A surface that mixes acidic, basic and hydrophobic groups poses an awkward chemical problem: a binder must cover the greasy parts while compensating every charge and backbone group that it strips of water. The site on the KEOPS complex Pcc1-like subunit from Halobacteria, built from strands, a helix and neighbouring loops, presented this problem to a ranked series of antibody Fv variants.

Target sequence: MNRQTATVVATLTVRVPLGASGSLVDGAARVVDRTGAVARLEELTVRTVAPGLNDTTVDCRVRFEPADDASDERVRARLEDGVGVLAVEAVDSVEGDPPVVDTDPVRTG

Starting design: VH: QVQLVQSGAEVKKPGASVKVSCKAFGYTFTDHYIHWVRQAPGQGLEWVGWIDPDRGRIRYAQKFQGRVTMTRDTSISTAYMELSRLRSDDTAVYYCARARFYLPRILDSWGQGTMVTVSS VL: DIQMTQSPSSVSASVGDRVTIACQASQYIGFQLNWYQQRPGKAPQLLIYAAIFLRSGVPSRFSGSGSGTDFTLTINSLQPEDFATYYCQQADSDPLTFGGGTKLEIK

Backbone model:
Amino acid sequence: MNRQTATVVATLTVRVPLGASGSLVDGAARVVDRTGAVARLEELTVRTVAPGLNDTTVDCRVRFEPADDASDERVRARLEDGVGVLAVEAVDSVEGDPPVVDTDPVRTG
Amino acid sequence: QVQLVQSGAEVKKPGASVKVSCKAFGYTFTDHYIHWVRQAPGQGLEWVGWIDPDRGRIRYAQKFQGRVTMTRDTSISTAYMELSRLRSDDTAVYYCARARFYLPRILDSWGQGTMVTVSS
Amino acid sequence: DIQMTQSPSSVSASVGDRVTIACQASQYIGFQLNWYQQRPGKAPQLLIYAAIFLRSGVPSRFSGSGSGTDFTLTINSLQPEDFATYYCQQADSDPLTFGGGTKLEIK
């Protein structure tokens, strides 16, 4: 099924515990993914890091497909309620162009 | 253990097509882009394009637009790249590489490469 | 398209030496710069991402620095297994573009 996909850009600060598996960026992505705001995380860009005794604070910008068509205010609230989310500085929905339709018959699962 | 395993070497004549496969192991195939990158003998790396295996979306480098087709079969965790109307300067090793959706331009695991030789 | 200029194209050094490799982008890319190592006859392998982060398992003698348009890969205390070609790659936008490579030869 071919549909338009909304995109959200957000700036937030997350806490990644020491001992978390994978890289620091993987840990930050998991924090954002688990908020319930995100259907698919499309991009995560680290802006700053602040190491601490038991964790690392990561300030990042994320681009994602939202889990539903909720308002920016509700998306912000879901992000803010996420375990490990320390702050949400900005949330902006971006009306994207429709995805380029692949003319090859793709197997959709 | 993440692994990308590619099909074997190919020898083709000019004007023919080649289809290279890339089978993924050790991760969820539909959660990562598959990029294709080639390297002519003794040369650097050249990006060919990517496929989103979840949605079937593609992006090709302009140089290959009209000659390259990228597809996938999610039931067997395999991506394909087909290059048509081959010329001698398409002789190269063709690599598949994966990227996390949230780090879409970081190629964190690579296949072993497939040598495609185009000769008359 | 973002052009990546890498220098030098080759370098010879001895085990234990410190080697630096430079990479310049034709426009601002922030920290969106990766480094790959390619040993002879092998696929490239990710070494450093986002200009400064080492991939898990990469020895600490490797480091990345820079931002904006100018980036450096440094290898401290060069080892025999570091004989390889190194590529930078901008991760800011499609199409992905690579530097021309730096071939590191051990004297």

All structures and binding outcomes described here came from computation, and none was measured. Residues are numbered sequentially along each chain, not by an antibody convention.

In the starting model, the third heavy-chain loop, CDR-H3, lay across the target's helix at V25, D26 and A29 and its strand from R40 to L44. CDR-H2 formed salt bridges with target R40 and E65, and the light chain rested against target V25. Each mutant was made from, and compared with, the best design at that point, called the working design.

## Heavy-chain R55N and R57L

Two CDR-H2 arginines were replaced together. Heavy-chain R55 had formed a salt bridge with target E65 while lying near the like charge of target R40, and heavy-chain R57 had rested against target P99. For binding to the target, the pair was predicted to be severely detrimental, and it was dropped.

The mutant could not be placed reliably on the target. Losing the salt bridge was a plausible cost, since asparagine is short and neutral, but neither substitution was tested alone.

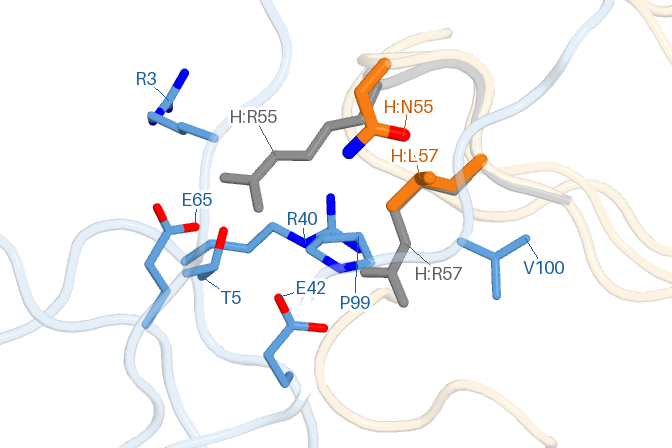
Heavy-chain R55N and R57L, laid onto the earlier pose near target R40, E42, E65 and P99, with old side chains in gray, new ones in orange and target residues in blue. Only one of the repeated predictions is pictured each time, with dashes for its possible hydrogen bonds; the description keeps to bonds found in a majority of the models.

## Heavy-chain F101L

Leucine replaced the CDR-H3 phenylalanine that had lain against target R40. In this mutant, the modelled interaction with the target was essentially preserved, and the working design kept its phenylalanine.

The pose shifted, leaving the leucine just grazing target L41. An aromatic ring was apparently dispensable here when another sizeable side chain took its place.

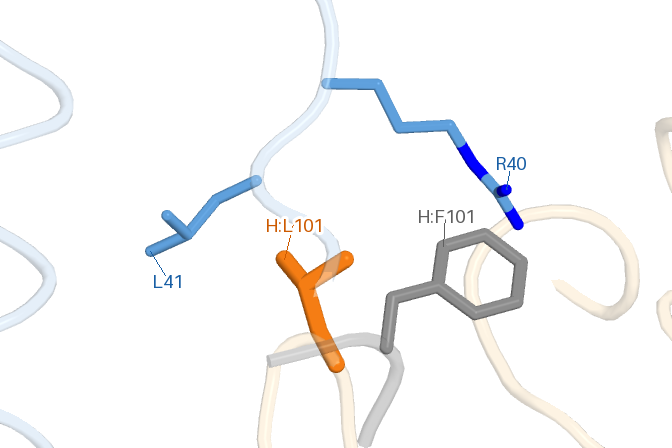
Heavy-chain F101L beside target R40 and L41.

## Heavy-chain D52W

Tryptophan replaced a CDR-H2 aspartate that had formed a salt bridge with target R40. As a result, predicted affinity fell, and the aspartate was retained.

No dependable pose emerged. The substitution removed a complementary charge and added a bulky ring, and either change could have accounted for the loss.

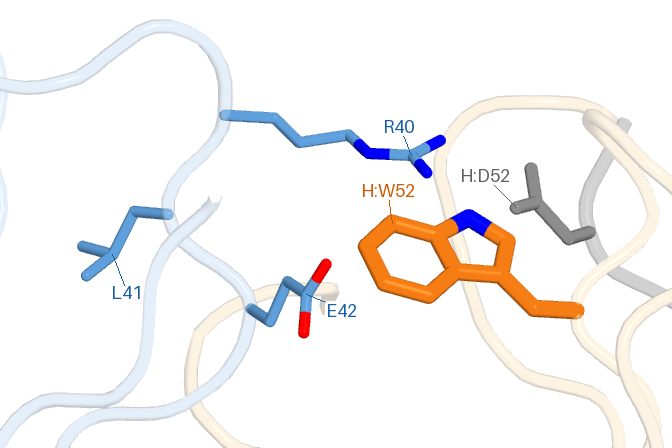
Heavy-chain D52W with target R40, L41 and E42.

## Heavy-chain P104H

This substitution put histidine in place of the CDR-H3 proline that had packed against target E43. According to the model, it diminished binding, so the proline stayed.

The mutant's position on the target was uncertain. Because proline restricts the backbone, it may have held the loop in a useful shape while also supplying a compact contact surface.

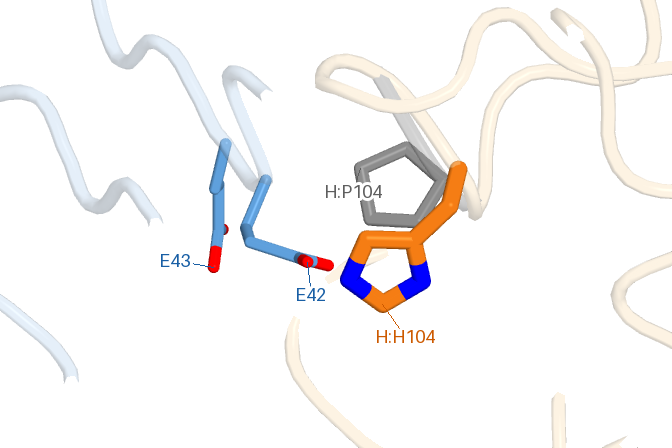
Heavy-chain P104H, laid onto the earlier pose beside target E42 and E43.

## Light-chain F31L

In CDR-L1, leucine replaced a phenylalanine that had made no consistent contact with the target. For the binder carrying this substitution, the computed association was favored over that of the working design, and it was carried forward.

The leucine brushed target V46 and R47, and the pose shifted, bringing heavy-chain R57 near the like charge of target R40. These contacts hardly explained the gain, although a smaller side chain may have let the Fv settle more comfortably.

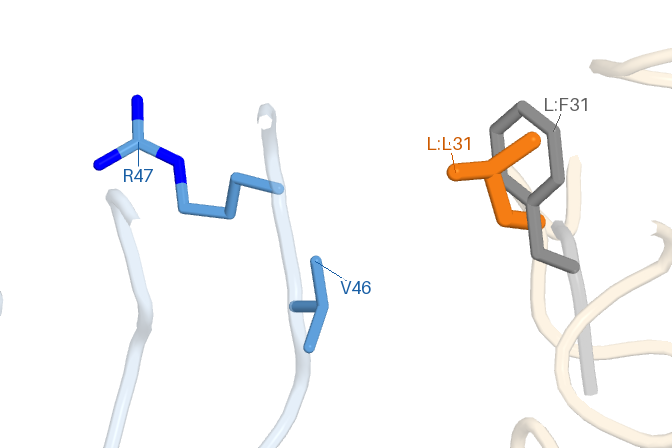
Light-chain F31L near target V46 and R47.

## Heavy-chain R100K and light-chain F53L

Heavy-chain R100 in CDR-H3 had formed a salt bridge with target D26, whereas light-chain F53 in CDR-L2 had lacked a steady partner. In terms of predicted binding, the two substitutions together were beneficial, and both entered the working design.

In the shifted pose, the lysine made only marginal contact with target D26, the leucine packed against target L24, and light-chain Q32 gained a hydrogen bond to the backbone of target V46. Closer engagement of the light chain was a reasonable explanation, but the credit could not be assigned to either substitution.

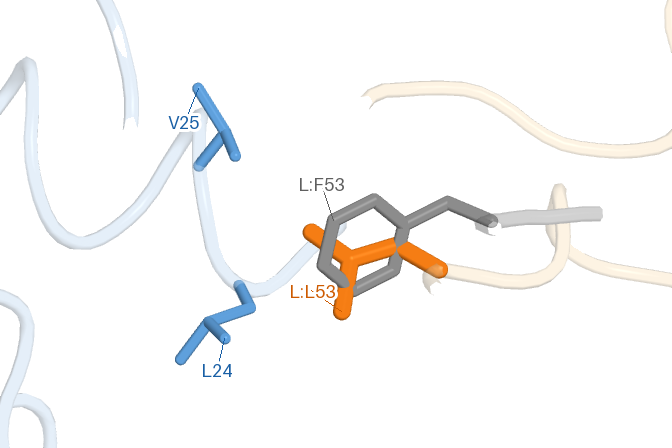
Light-chain F53L with target L24 and V25.

## Heavy-chain R105G

Glycine replaced the CDR-H3 arginine that had paired with target E43. In this mutant, the predicted interaction was weakened, and the substitution was discarded.

The glycine made no lasting contact. Heavy-chain Y102 gained packing against target L44, but light-chain Q32 lost its hydrogen bond to target V46. The missing salt bridge probably mattered, and added loop flexibility may have contributed.

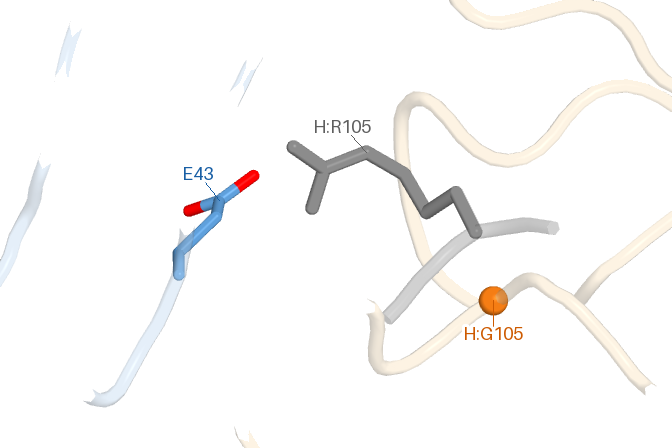
Heavy-chain R105G beside target E43.

## Heavy-chain Y102I and light-chain Y49N

Heavy-chain Y102 in CDR-H3 had hydrogen-bonded to target D26, packed against target A29, L41 and E43, and made a backbone-to-backbone hydrogen bond with target L44. Light-chain Y49, a framework residue, had covered target V25. With both replaced, a great deal of predicted affinity was lost, and both tyrosines were kept.

The model found no convincing pose. Isoleucine lacks tyrosine's flat ring and hydroxyl, and asparagine offers little hydrophobic surface to a valine, so either change could have been costly.

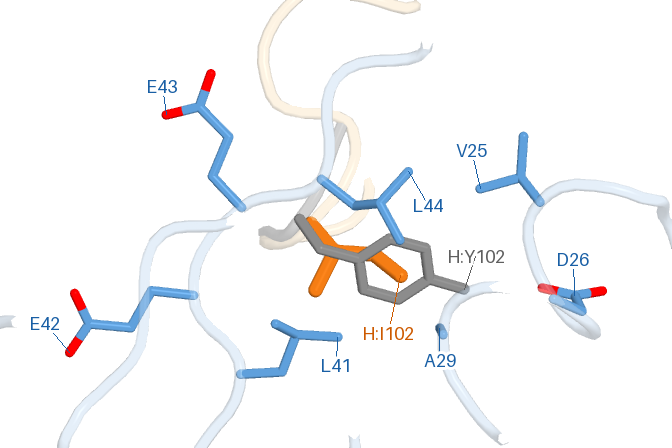
Heavy-chain Y102I among target D26, A29, L41, E43 and L44.

## Heavy-chain D52E and Y102Q

This mutant lengthened the CDR-H2 acid that had paired with target R40 and put glutamine in place of the tyrosine spanning the target's helix and strand. The model indicated greatly diminished binding, and neither substitution was adopted.

Again, no pose could be trusted. Glutamine can form hydrogen bonds but cannot reproduce a ring's packing. Both mutants lacking heavy-chain Y102 had fared very badly, which suggested an anchoring role, though each carried a second substitution.

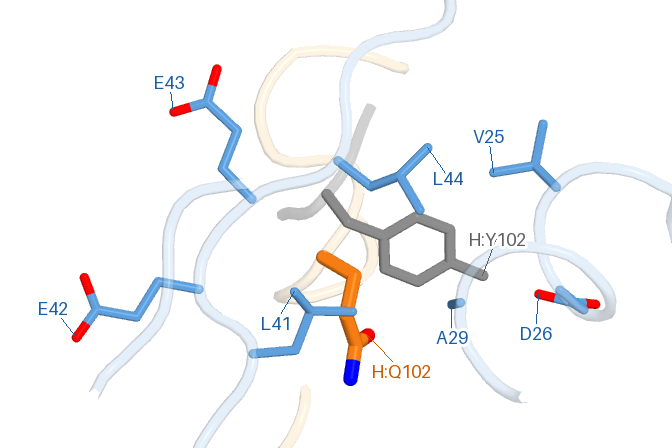
Heavy-chain Y102Q among target D26, A29, L41, E43 and L44.

## Heavy-chain R105Q

Here the arginine that had formed the salt bridge with target E43 became glutamine. For this binder, association was predicted to be disfavored relative to the working design, which stayed unchanged.

The glutamine scarcely reached target E43. Since a polar, neutral side chain fell short just as glycine had, the likely requirement was arginine's positive charge and reach.

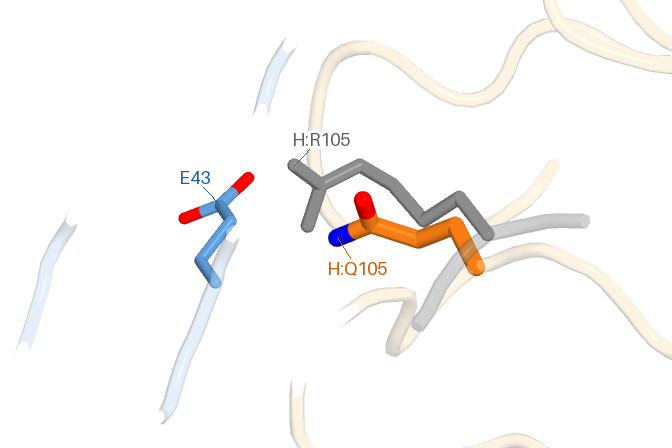
Heavy-chain R105Q beside target E43.

## Heavy-chain R57D and light-chain Y49R

In the working design, heavy-chain R57 had lightly touched target P98 and V100, while light-chain Y49 had remained against target V25. As far as modelled binding went, the two substitutions were detrimental, and they were set aside.

The Fv adopted a different pose, in which neither new residue held a steady contact. Arginine was probably a poor partner for the hydrophobic valine, but its effect could not be separated from the charge reversal in CDR-H2.

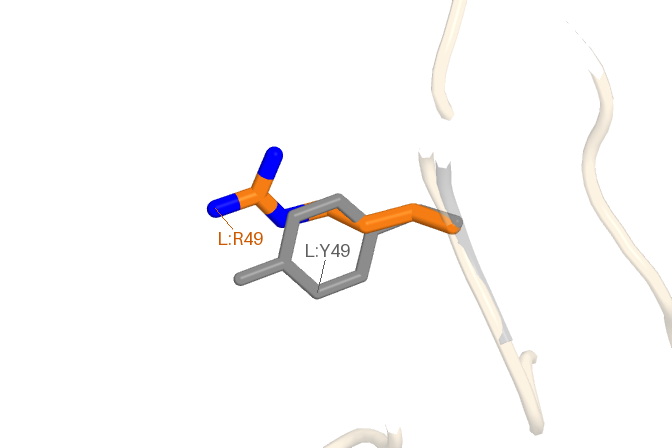
Light-chain Y49R, with the old binder laid onto the new pose and no target residue near enough to be drawn.

## Heavy-chain F101R

Arginine replaced the CDR-H3 phenylalanine that had packed against target R40. In this mutant, the computed interaction was strengthened, and the substitution joined the working design.

The new arginine also packed against target R40, despite their like charges. Guanidinium groups can stack, and nearby acids such as heavy-chain D52 may have offset the repulsion. That could explain why the pairing was tolerated, but the contacts did not establish why it was preferred.

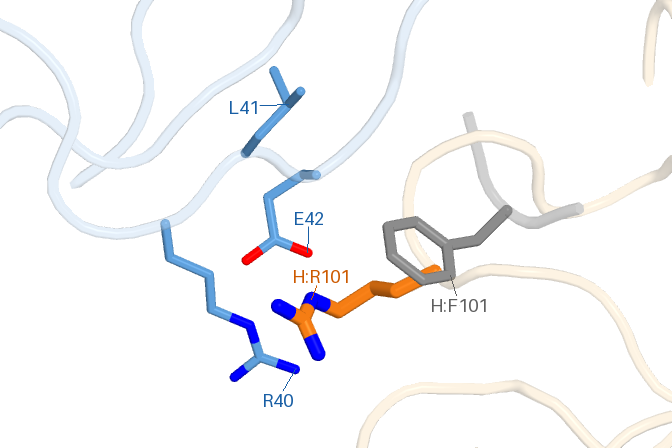
Heavy-chain F101R with target R40, L41 and E42.

## Heavy-chain I58T

Threonine replaced a CDR-H2 isoleucine that by this stage lay against target R107. Predicted affinity was neither appreciably gained nor lost, and the isoleucine stayed.

The pose shifted, and the threonine had no regular partner. This contact with a target loop therefore seemed to contribute little.

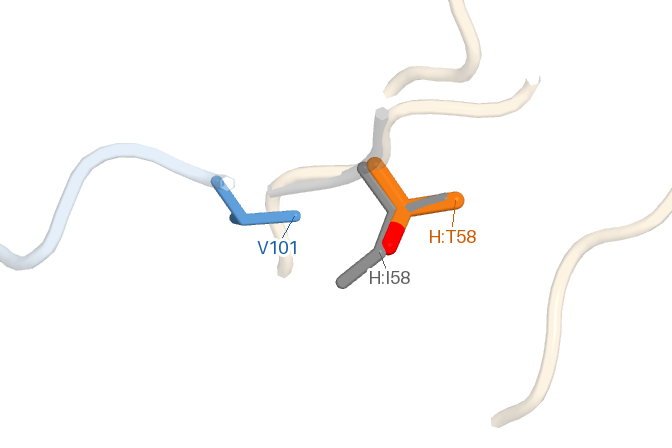
Heavy-chain I58T near target V101, with the old binder laid onto the new pose.

## Heavy-chain W50L

Leucine replaced a CDR-H2 tryptophan that had made no persistent contact with the target. By the model's account, the substitution had little effect on binding, and it was not carried forward.

The leucine did not engage the target either, consistent with a position that supplied no direct contact to lose.

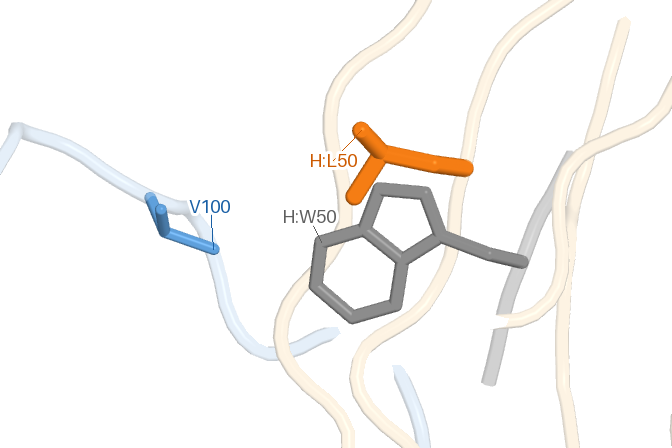
Heavy-chain W50L near target V100.

## Heavy-chain R101P

Proline replaced the CDR-H3 arginine that had been lying against target R40. For the binder carrying it, predicted association was strongly disfavored relative to the working design, so the arginine remained.

The pose shifted, and the proline held no stable contact. Heavy-chain K100 also lost the salt bridge to target D26 that it made in the working design. Proline's constrained backbone may have distorted the loop, spreading the damage to its neighbour.

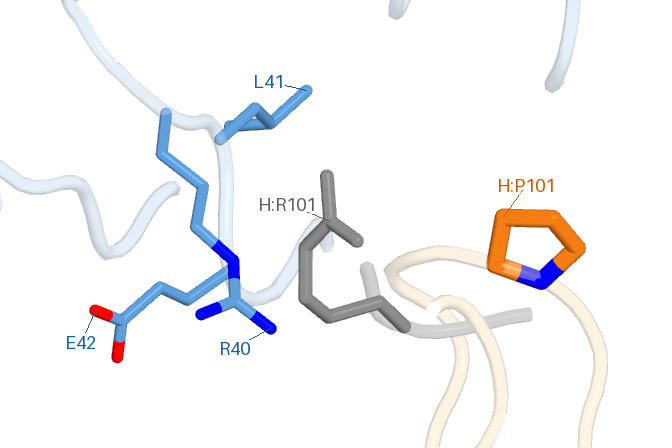
Heavy-chain R101P with target R40, L41 and E42.

## Heavy-chain R101G

Glycine at the same position removed the side chain that had packed against target R40. For predicted binding, this was highly detrimental, and the substitution was rejected.

No reliable pose was obtained. Phenylalanine and leucine had been comparable here, arginine better, and proline and glycine far worse than arginine. The position thus appeared to need a substantial side chain on a backbone that was neither locked nor unusually loose.

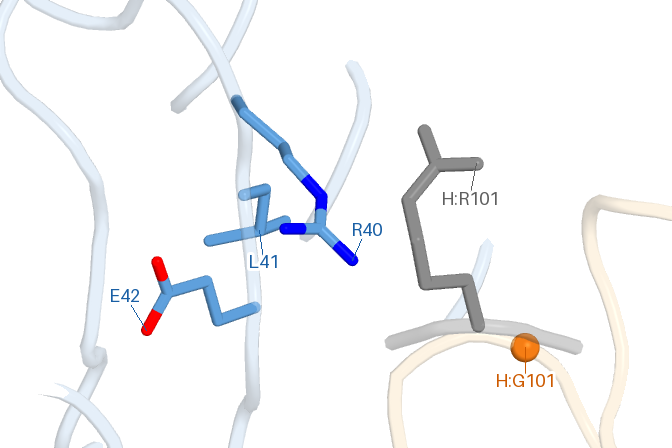
Heavy-chain R101G with target R40, L41 and E42.

## The resulting design and its lessons

The best design overall carried heavy-chain R100K and F101R with light-chain F31L and F53L. Its predicted binding was far better than that of the start, and its interface was modelled with moderate confidence.

Final design: VH: QVQLVQSGAEVKKPGASVKVSCKAFGYTFTDHYIHWVRQAPGQGLEWVGWIDPDRGRIRYAQKFQGRVTMTRDTSISTAYMELSRLRSDDTAVYYCARAKRYLPRILDSWGQGTMVTVSS VL: DIQMTQSPSSVSASVGDRVTIACQASQYIGLQLNWYQQRPGKAPQLLIYAAILLRSGVPSRFSGSGSGTDFTLTINSLQPEDFATYYCQQADSDPLTFGGGTKLEIK

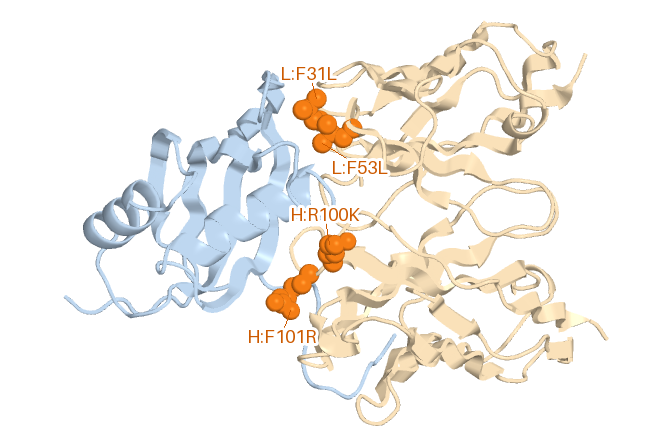
The whole final complex, with the target in pale blue, the binder in pale orange and side chains that differ from the start as orange spheres.

The predictions favored an interface centred on CDR-H3. Heavy-chain Y102 appeared to anchor it, with a ring for packing between helix and strand and hydrogen bonds to target D26 and L44. Around it, the preferred heavy-chain residues were a large side chain at 101, best of all arginine, proline at 104, and arginine at 105 opposite target E43. Heavy-chain position 100 faced target D26 with a positive charge, though no neutral residue was tried there.

In CDR-H2, the favored designs kept complementary charges, with heavy-chain D52 against target R40 and heavy-chain R55 against target E42 and E65. On the light chain, they had leucines at 31 and 53 and tyrosine at 49, the latter two covering target L24 and V25. The evidence for heavy-chain 55, 100 and 102 and light-chain 49 and 53 came only from paired substitutions, while heavy-chain 50 and 58 each tolerated the one change tried.

The predictions argued against removing the charged partners of target R40 and E43, giving up the interface tyrosines, replacing the proline at heavy-chain 104 with histidine, or putting glycine or proline at heavy-chain 101.